Interviewer: The starting design is a 77-residue minibinder: DSSAYIILDMDTGRGTVEGVRSDRDAREMARFLLRLFRAFRRAGDRRAARALRQAARALVEEFPDNEAAREAWRLMQ

Its target is a carbohydrate kinase family protein from Klebsiella pneumoniae: MAILSIGFACFDQFFFLNEWPQENTKNFCHDFIESGGGPAANAAWLLGLWGEEVYYIGHLQQDLYGQRIIDEFAEAGVDTSQVVFSDDMITPLASVLVNRLTGSRTIITRKRLC

Backbone model:
Amino acid sequence: MAILSIGFACFDQFFFLNEWPQENTKNFCHDFIESGGGPAANAAWLLGLWGEEVYYIGHLQQDLYGQRIIDEFAEAGVDTSQVVFSDDMITPLASVLVNRLTGSRTIITRKRLC
Amino acid sequence: DSSAYIILDMDTGRGTVEGVRSDRDAREMARFLLRLFRAFRRAGDRRAARALRQAARALVEEFPDNEAAREAWRLMQ
């Protein structure tokens, strides 16, 4: 049984904060998590961890984040042999500030077109 | 839209689209589905092409007044 998950992948960095930062200050996060993201990628990871025969299909870049995404798929048993690598785009990056007190999420994204 | 994606089950020939929340999303997904359908058909992958047609049908059912979705479905026949 083979499942194809087709769509966009990005890289997410989550900064969990106990209080909201003020401009021109240095702040330490409570916790930091980073991983590949995007709904198609997330669906593929879950299916792979569940032991399904799953392929992720999409465009990735040959940069640090693209390699991290490939490595994370491999750890989950997701087949990436059909991924197309491009070197004229950059991996979409999202920095997500999570306010632990309110549950709010503020997302800063780097455009995928540059 | 980067939030929309496609799941194809190659054994059953079932296909679904997820994360389509507006007529604009549906238009973009319809164009993407048609492009994928033509690529897989050209490659001789009949299972993927069949699953993509089913995904396009599901899109039309959810957005019945969307012209791009209806056109993509028609062109995939």
């Amino acid at each position: 049984m083979a499942i194809l998950s087709i769509g966009f992948a990005c890289f997410d960095q989550f900064f969990f904060l106990n209080e909201w930062p003020q401009e021109n200050t240095k702040n330490f996060c409570h916790d930091f998590i980073e991983s590949g993201g995007g709904p198609a990628a997330n669906a593929a990871w879950l299916l792979g961890l569940w032991g399904e025969e799953v392929y992720y299909i999409g465009h990735l870049q040959q940069d640090l984040y693209g390699q991290r995404i490939i490595d994370e798929f491999a750890e989950a048993g997701v087949d990436t042999s059909q991924v197309v690598f491009s070197d004229d785009m950059i991996t979409p990056l999202a920095s997500v500030l999570v306010n632990r007190l309110t549950g709010s999420r503020t997302i800063i994204t780097r455009k995928r077109l540059c | 839209d980067s939030s929309a994606y496609i799941i194809l089950d190659m054994d059953t020939g079932r296909g679904t689209v997820e994360g389509v929340r507006s007529d604009r999303d549906a238009r973009e997904m319809a164009r993407f589905l048609l492009r994928l359908f033509r690529a897989f058909r050209r490659a001789g992958d009949r299972r993927a092409a069949r699953a993509l047609r089913q995904a396009a049908r599901a899109l039309v059912e959810e957005f019945p007044d969307n012209e791009a979705a209806r056109e993509a479905w028609r062109l995939m026949q």

How does it sit?

Designer: It has no reliable placement on the target. All structures and binding outcomes here are computed predictions, with no experimental measurement behind them.

Interviewer: Each mutant alters the best binder so far, the incumbent. What do I6P and L8D do in the first strand?

Designer: Predicted affinity is lower. Neither design docks convincingly, so contacts cannot explain it, although proline and aspartate generally suit strands poorly.

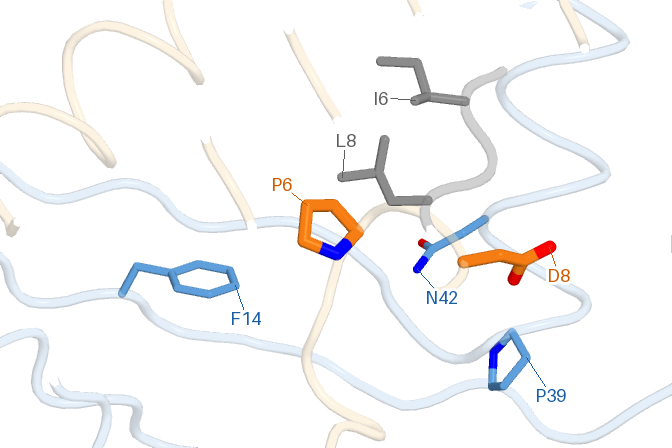
I6P and L8D near target F14, P39 and N42, with the old binder overlaid on the new pose (old side chains gray, new orange, target blue). Here and below, any dashes link polar atoms that lie close in one sampled model; the discussion ignores those that don't recur across predictions.

Interviewer: And A4G in a loop, with M29L in the first helix?

Designer: Predicted affinity is much higher, making this the incumbent. A defined pose emerges, yet G4 only grazes target G7 and F8, and L29 has no consistent partner. Their contacts leave the gain unexplained.

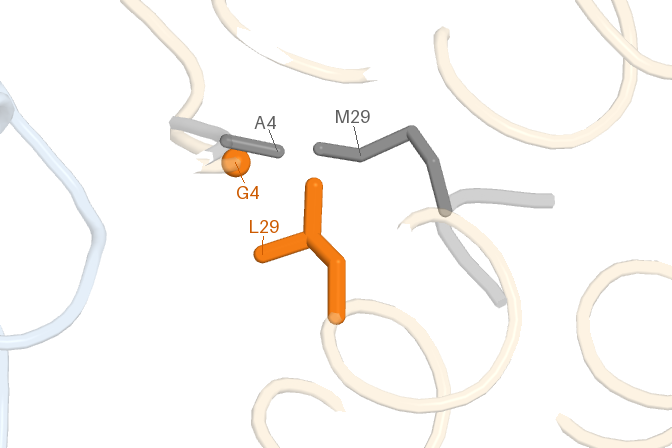
A4G and M29L, with no target residue near enough to draw.

Interviewer: What about Y5F and I7W in the strand?

Designer: They lower predicted affinity. F5 keeps tyrosine's contacts with target P39, A40 and A43, while position 7 switches from target S5 to I3. Tryptophan's bulk may fit poorly, but the missing hydroxyl could also matter.

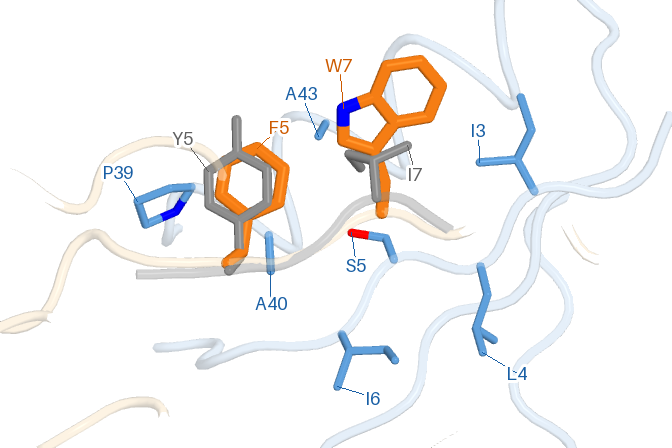
Y5F and I7W with target I3, S5, P39, A40 and A43.

Interviewer: Methionines in the strand and first helix, D9M and A39M?

Designer: Predicted affinity is far lower. D9 rests against target M1 and A39 against target V84, whereas the mutant cannot be placed reliably. Either replacement could be responsible.

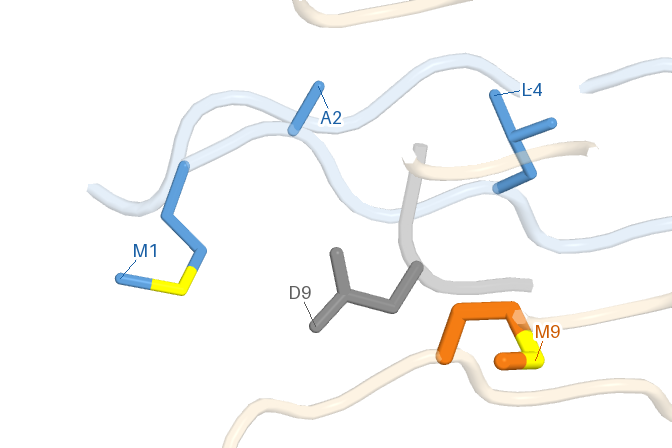
D9M with target M1, A2 and L4.

Interviewer: How do F32I and L36R fare in the first helix?

Designer: This mutant has lower predicted affinity. Position 32 keeps target F8 but trades G7 and G58 for H59. L36 covers target I57, G58, H59 and V84; arginine retains only I57, perhaps because charge suits this largely nonpolar patch poorly. Binder Y5, D11 and A39 also lose contacts.

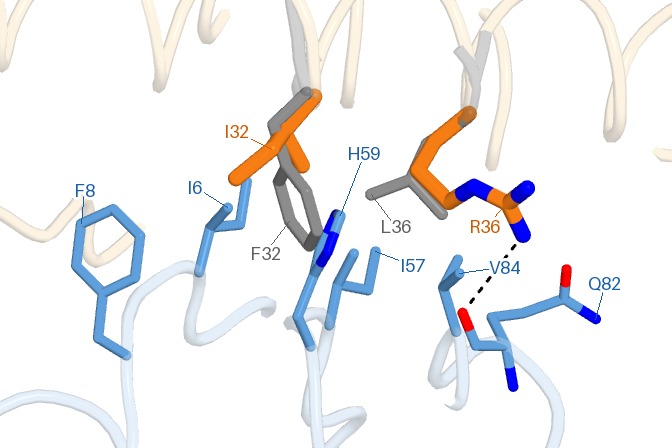
F32I and L36R near target F8, I57, H59 and V84, with the old binder overlaid on the new pose.

Interviewer: In the same helix, L33I and F40K?

Designer: Predicted affinity is higher, and both carry forward. Position 33 still just brushes target I6. Where phenylalanine lies against target I57, Q82 and V84, lysine hydrogen-bonds to Q82's backbone and side chain, plausibly a better match for that polar residue, though its effect is not isolated. Binder L52 gains contact with target I6, while binder D11 leaves target M1.

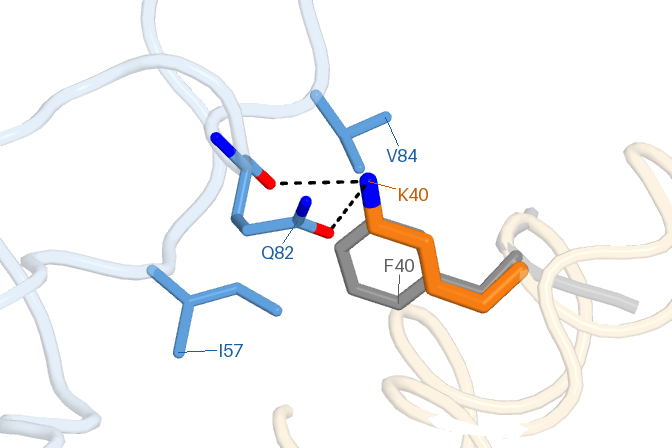
F40K with target I57, Q82 and V84.

Interviewer: What of the loop replacements D1E and D45S?

Designer: Predicted affinity is essentially unchanged, so the incumbent stays. Both look peripheral: position 1 skims target K111 and R112 instead of T109, and position 45 still grazes target Q82.

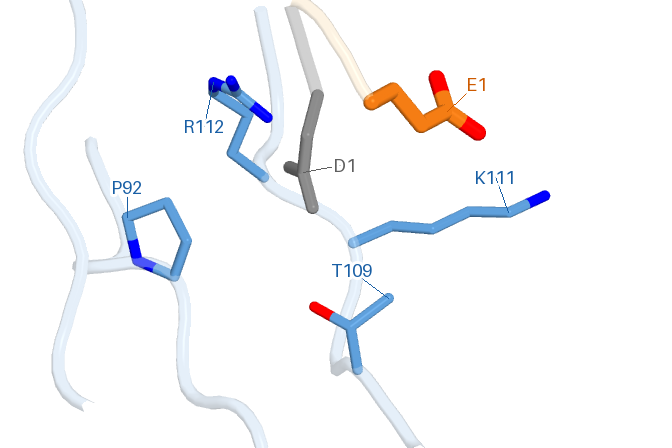
D1E with target T109, K111 and R112.

Interviewer: L36F, together with L52Q in the second helix?

Designer: Much lower predicted affinity follows, with no dependable pose. Both leucines touch target I57, and L52 also meets target I6. Added bulk or polarity may disrupt this hydrophobic cluster.

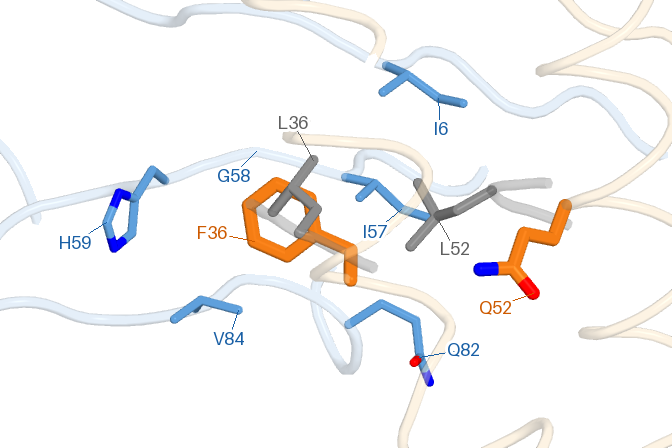
L36F and L52Q with target I6, I57, H59 and V84.

Interviewer: S3K in a loop and A55F in the second helix?

Designer: Predicted affinity falls sharply, and the placement becomes uncertain. S3 only brushes target P39, and A55 target I6. Larger side chains may lack room, but such light contacts settle little.

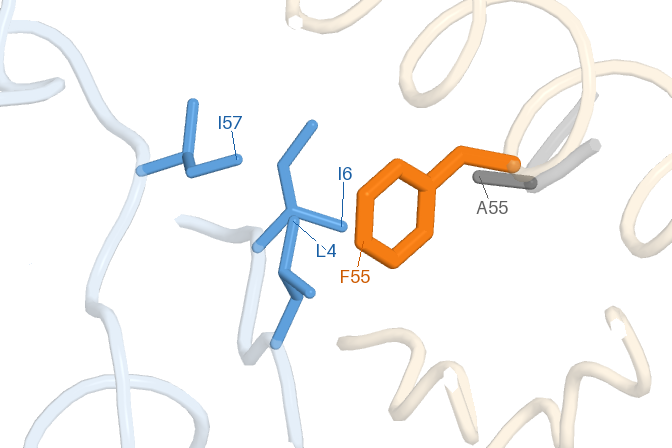
A55F with target L4, I6 and I57.

Interviewer: How about D9P with F32Y?

Designer: Predicted affinity is lower. P9 still meets target M1. Y32 keeps phenylalanine's contacts, reaches target M89 and hydrogen-bonds to the backbones of target G7 and H59, while binder L52 loses target I57. That loss, or proline in the strand, may outweigh the new bonds.

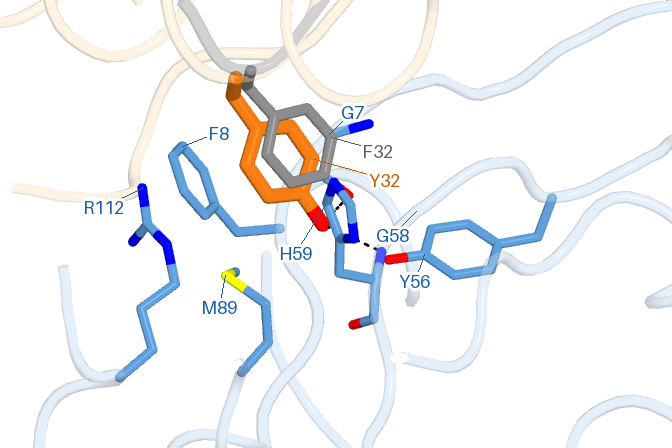
F32Y with target G7, F8, G58, H59 and M89.

Interviewer: And L29Y with L36D?

Designer: The pair leaves predicted affinity far lower, without a trustworthy pose. L29 hardly reaches target I6, whereas L36 sits on the patch around target I57 and V84. Burying a carboxylate there is probably costly, though tyrosine may contribute.

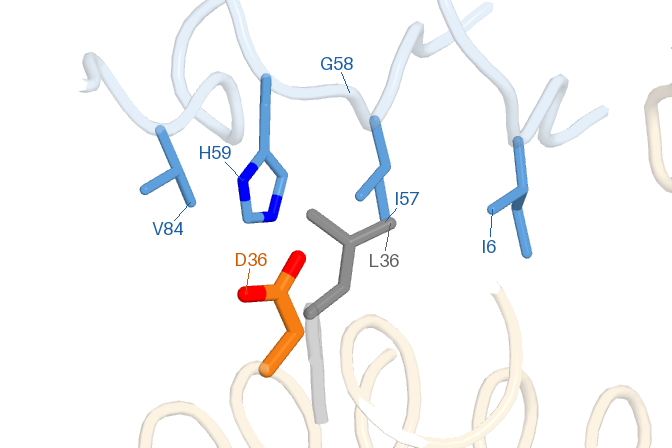
L36D with target I57, G58, H59 and V84.

Interviewer: What happens with I7R and L36Q?

Designer: Again, predicted affinity is much lower. Position 7 moves from target S5 to I3. Q36 hydrogen-bonds to target H59 and keeps I57 and G58, but loses V84. A polar bond may be poor compensation for hydrophobic packing.

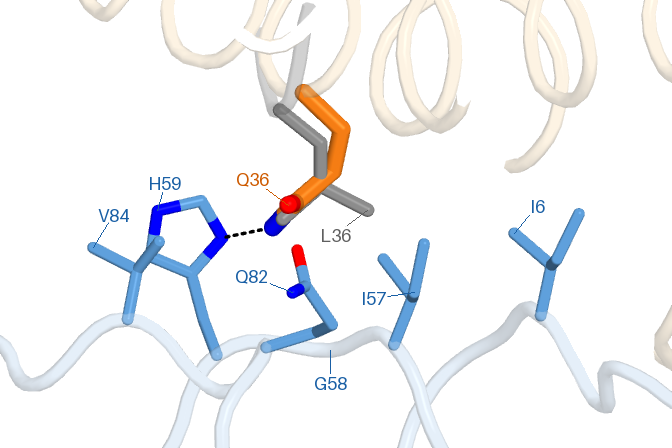
L36Q with target I57, G58, H59 and V84.

Interviewer: Suppose the replacements are Y5K and A39E?

Designer: Predicted affinity comes out lower. K5 still contacts target P39, A40 and A43, E39 still contacts target V84, and binder D1 gains a salt bridge to target K111. Both new charges lie against nonpolar side chains, a likely penalty.

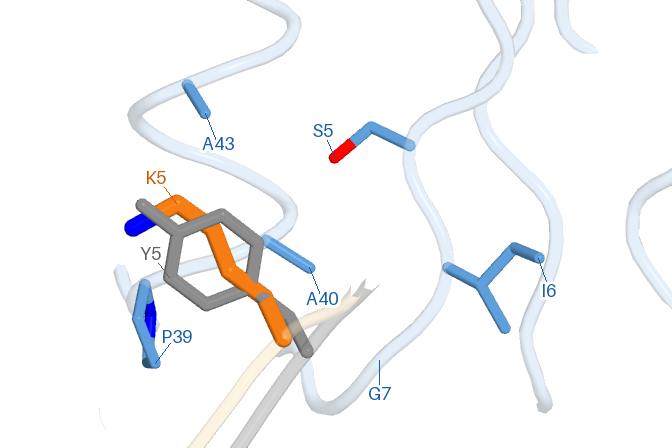
Y5K with target P39, A40 and A43.

Interviewer: I6S in the strand, with R35I in the first helix?

Designer: They lower predicted affinity greatly. Binder S6 keeps the backbone hydrogen bond to target I6 and packs against it. R35 leans on target H59 and M89 and hydrogen-bonds to S86, albeit near the target's like-charged R112; isoleucine merely grazes H59. Binder M10 also loses target L4. Arginine's reach may matter, as may isoleucine's preference for strands at position 6.

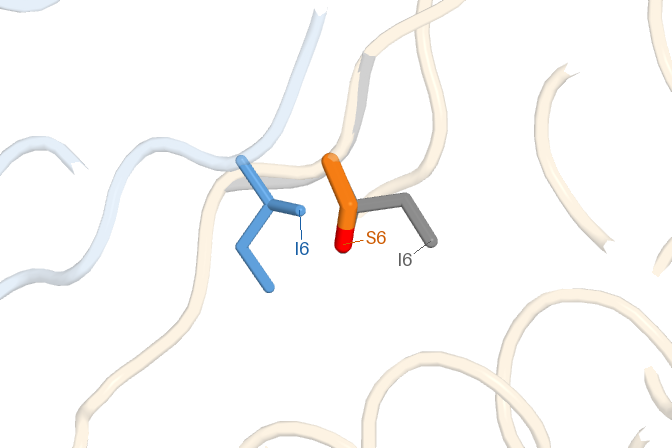
Binder replacement I6S beside target I6.

Interviewer: What do I7V and K40Y give?

Designer: Far lower predicted affinity. V7 leaves target S5 and only skims I3 and L4. Y40 adds packing with target I57 and V84 and keeps the bond to Q82's backbone, but loses the one to its side chain. Binder F32 loses target H59 and binder L52 loses target I6, suggesting a wider shift.

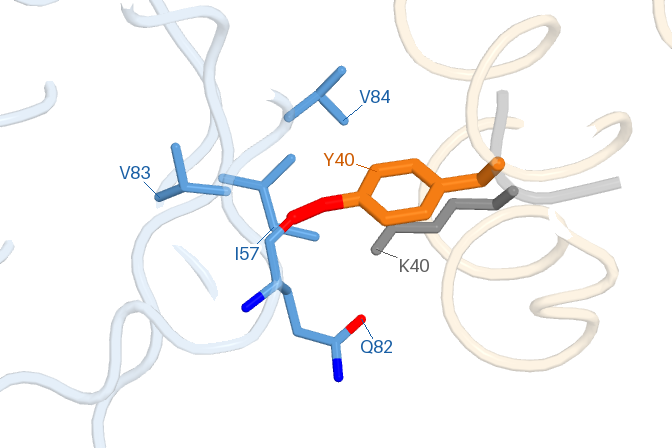
K40Y with target I57, Q82 and V84.

Interviewer: And K40H with D45Q?

Designer: Here predicted affinity is lower. Histidine touches target V84 and bonds to Q82's backbone, but also lacks the side-chain bond, which may explain the drop. Position 45 stays marginal, and binder F32 loses target H59.

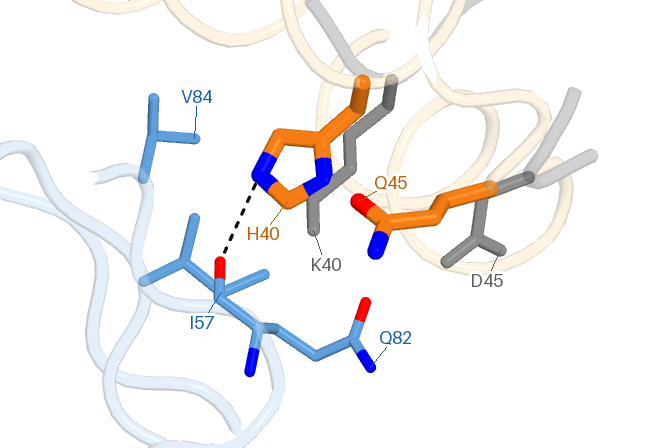
K40H and D45Q with target I57, Q82 and V84.

Interviewer: What about A48M and A51L in the second helix?

Designer: Predicted affinity is higher, and this mutant becomes the incumbent. A48 scarcely reaches target Q82, whereas methionine settles against target L4 and Q82. Position 51 still only brushes target L4, and binder I6 gains packing with target I6. Methionine may fill spare space, though leucine could share the credit.

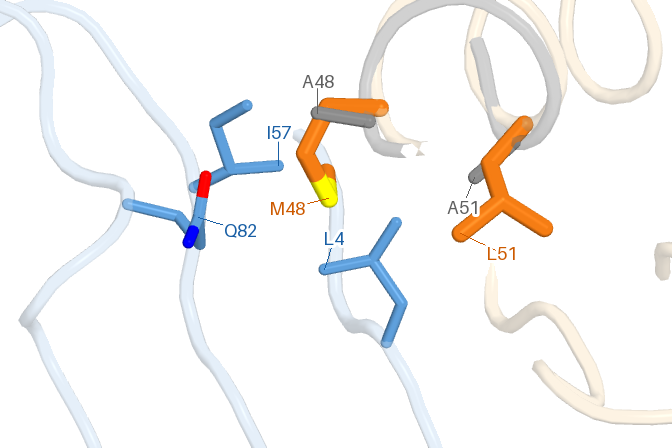
A48M and A51L with target L4, I57 and Q82.

Interviewer: Which design is best overall?

Designer: That one, carrying A4G, M29L, L33I, F40K, A48M and A51L. Its interface is confidently modelled, and its predicted affinity is much higher than the starting design's. Its sequence is: DSSGYIILDMDTGRGTVEGVRSDRDARELARFILRLFRAKRRAGDRRMARLLRQAARALVEEFPDNEAAREAWRLMQ

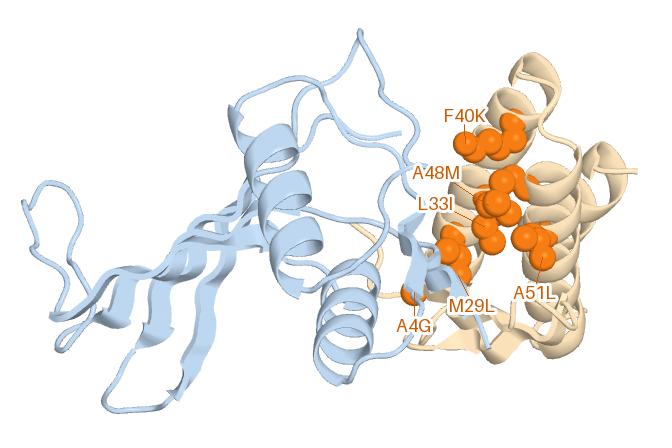
The final complex, with the target pale blue, the binder pale orange and side chains that differ from the start as orange spheres.

Interviewer: What does this target want from a binder?

Designer: The predictions favor a strand paired with the target's backbone: binder I6, L8 and M10 hydrogen-bond to target I6, L4 and A2, respectively. Alongside, aromatic Y5 covers target P39, A40 and A43, and isoleucine at position 7 meets target S5.

From the binder's helices, they favor hydrophobic F32, L36, M48 and L52 over target L4, I6, F8, I57 and V84, with small A39 beside them. Long, basic side chains suit the polar sites: K40 bonds to target Q82, and R35 forms a salt bridge with target D88.

Because replacements come in pairs, individual preferences remain inferences. Still, the predictions argue against exchanging binder I7 or L36, putting rings at position 40, introducing proline into the strand, or setting charges against the target's nonpolar patches.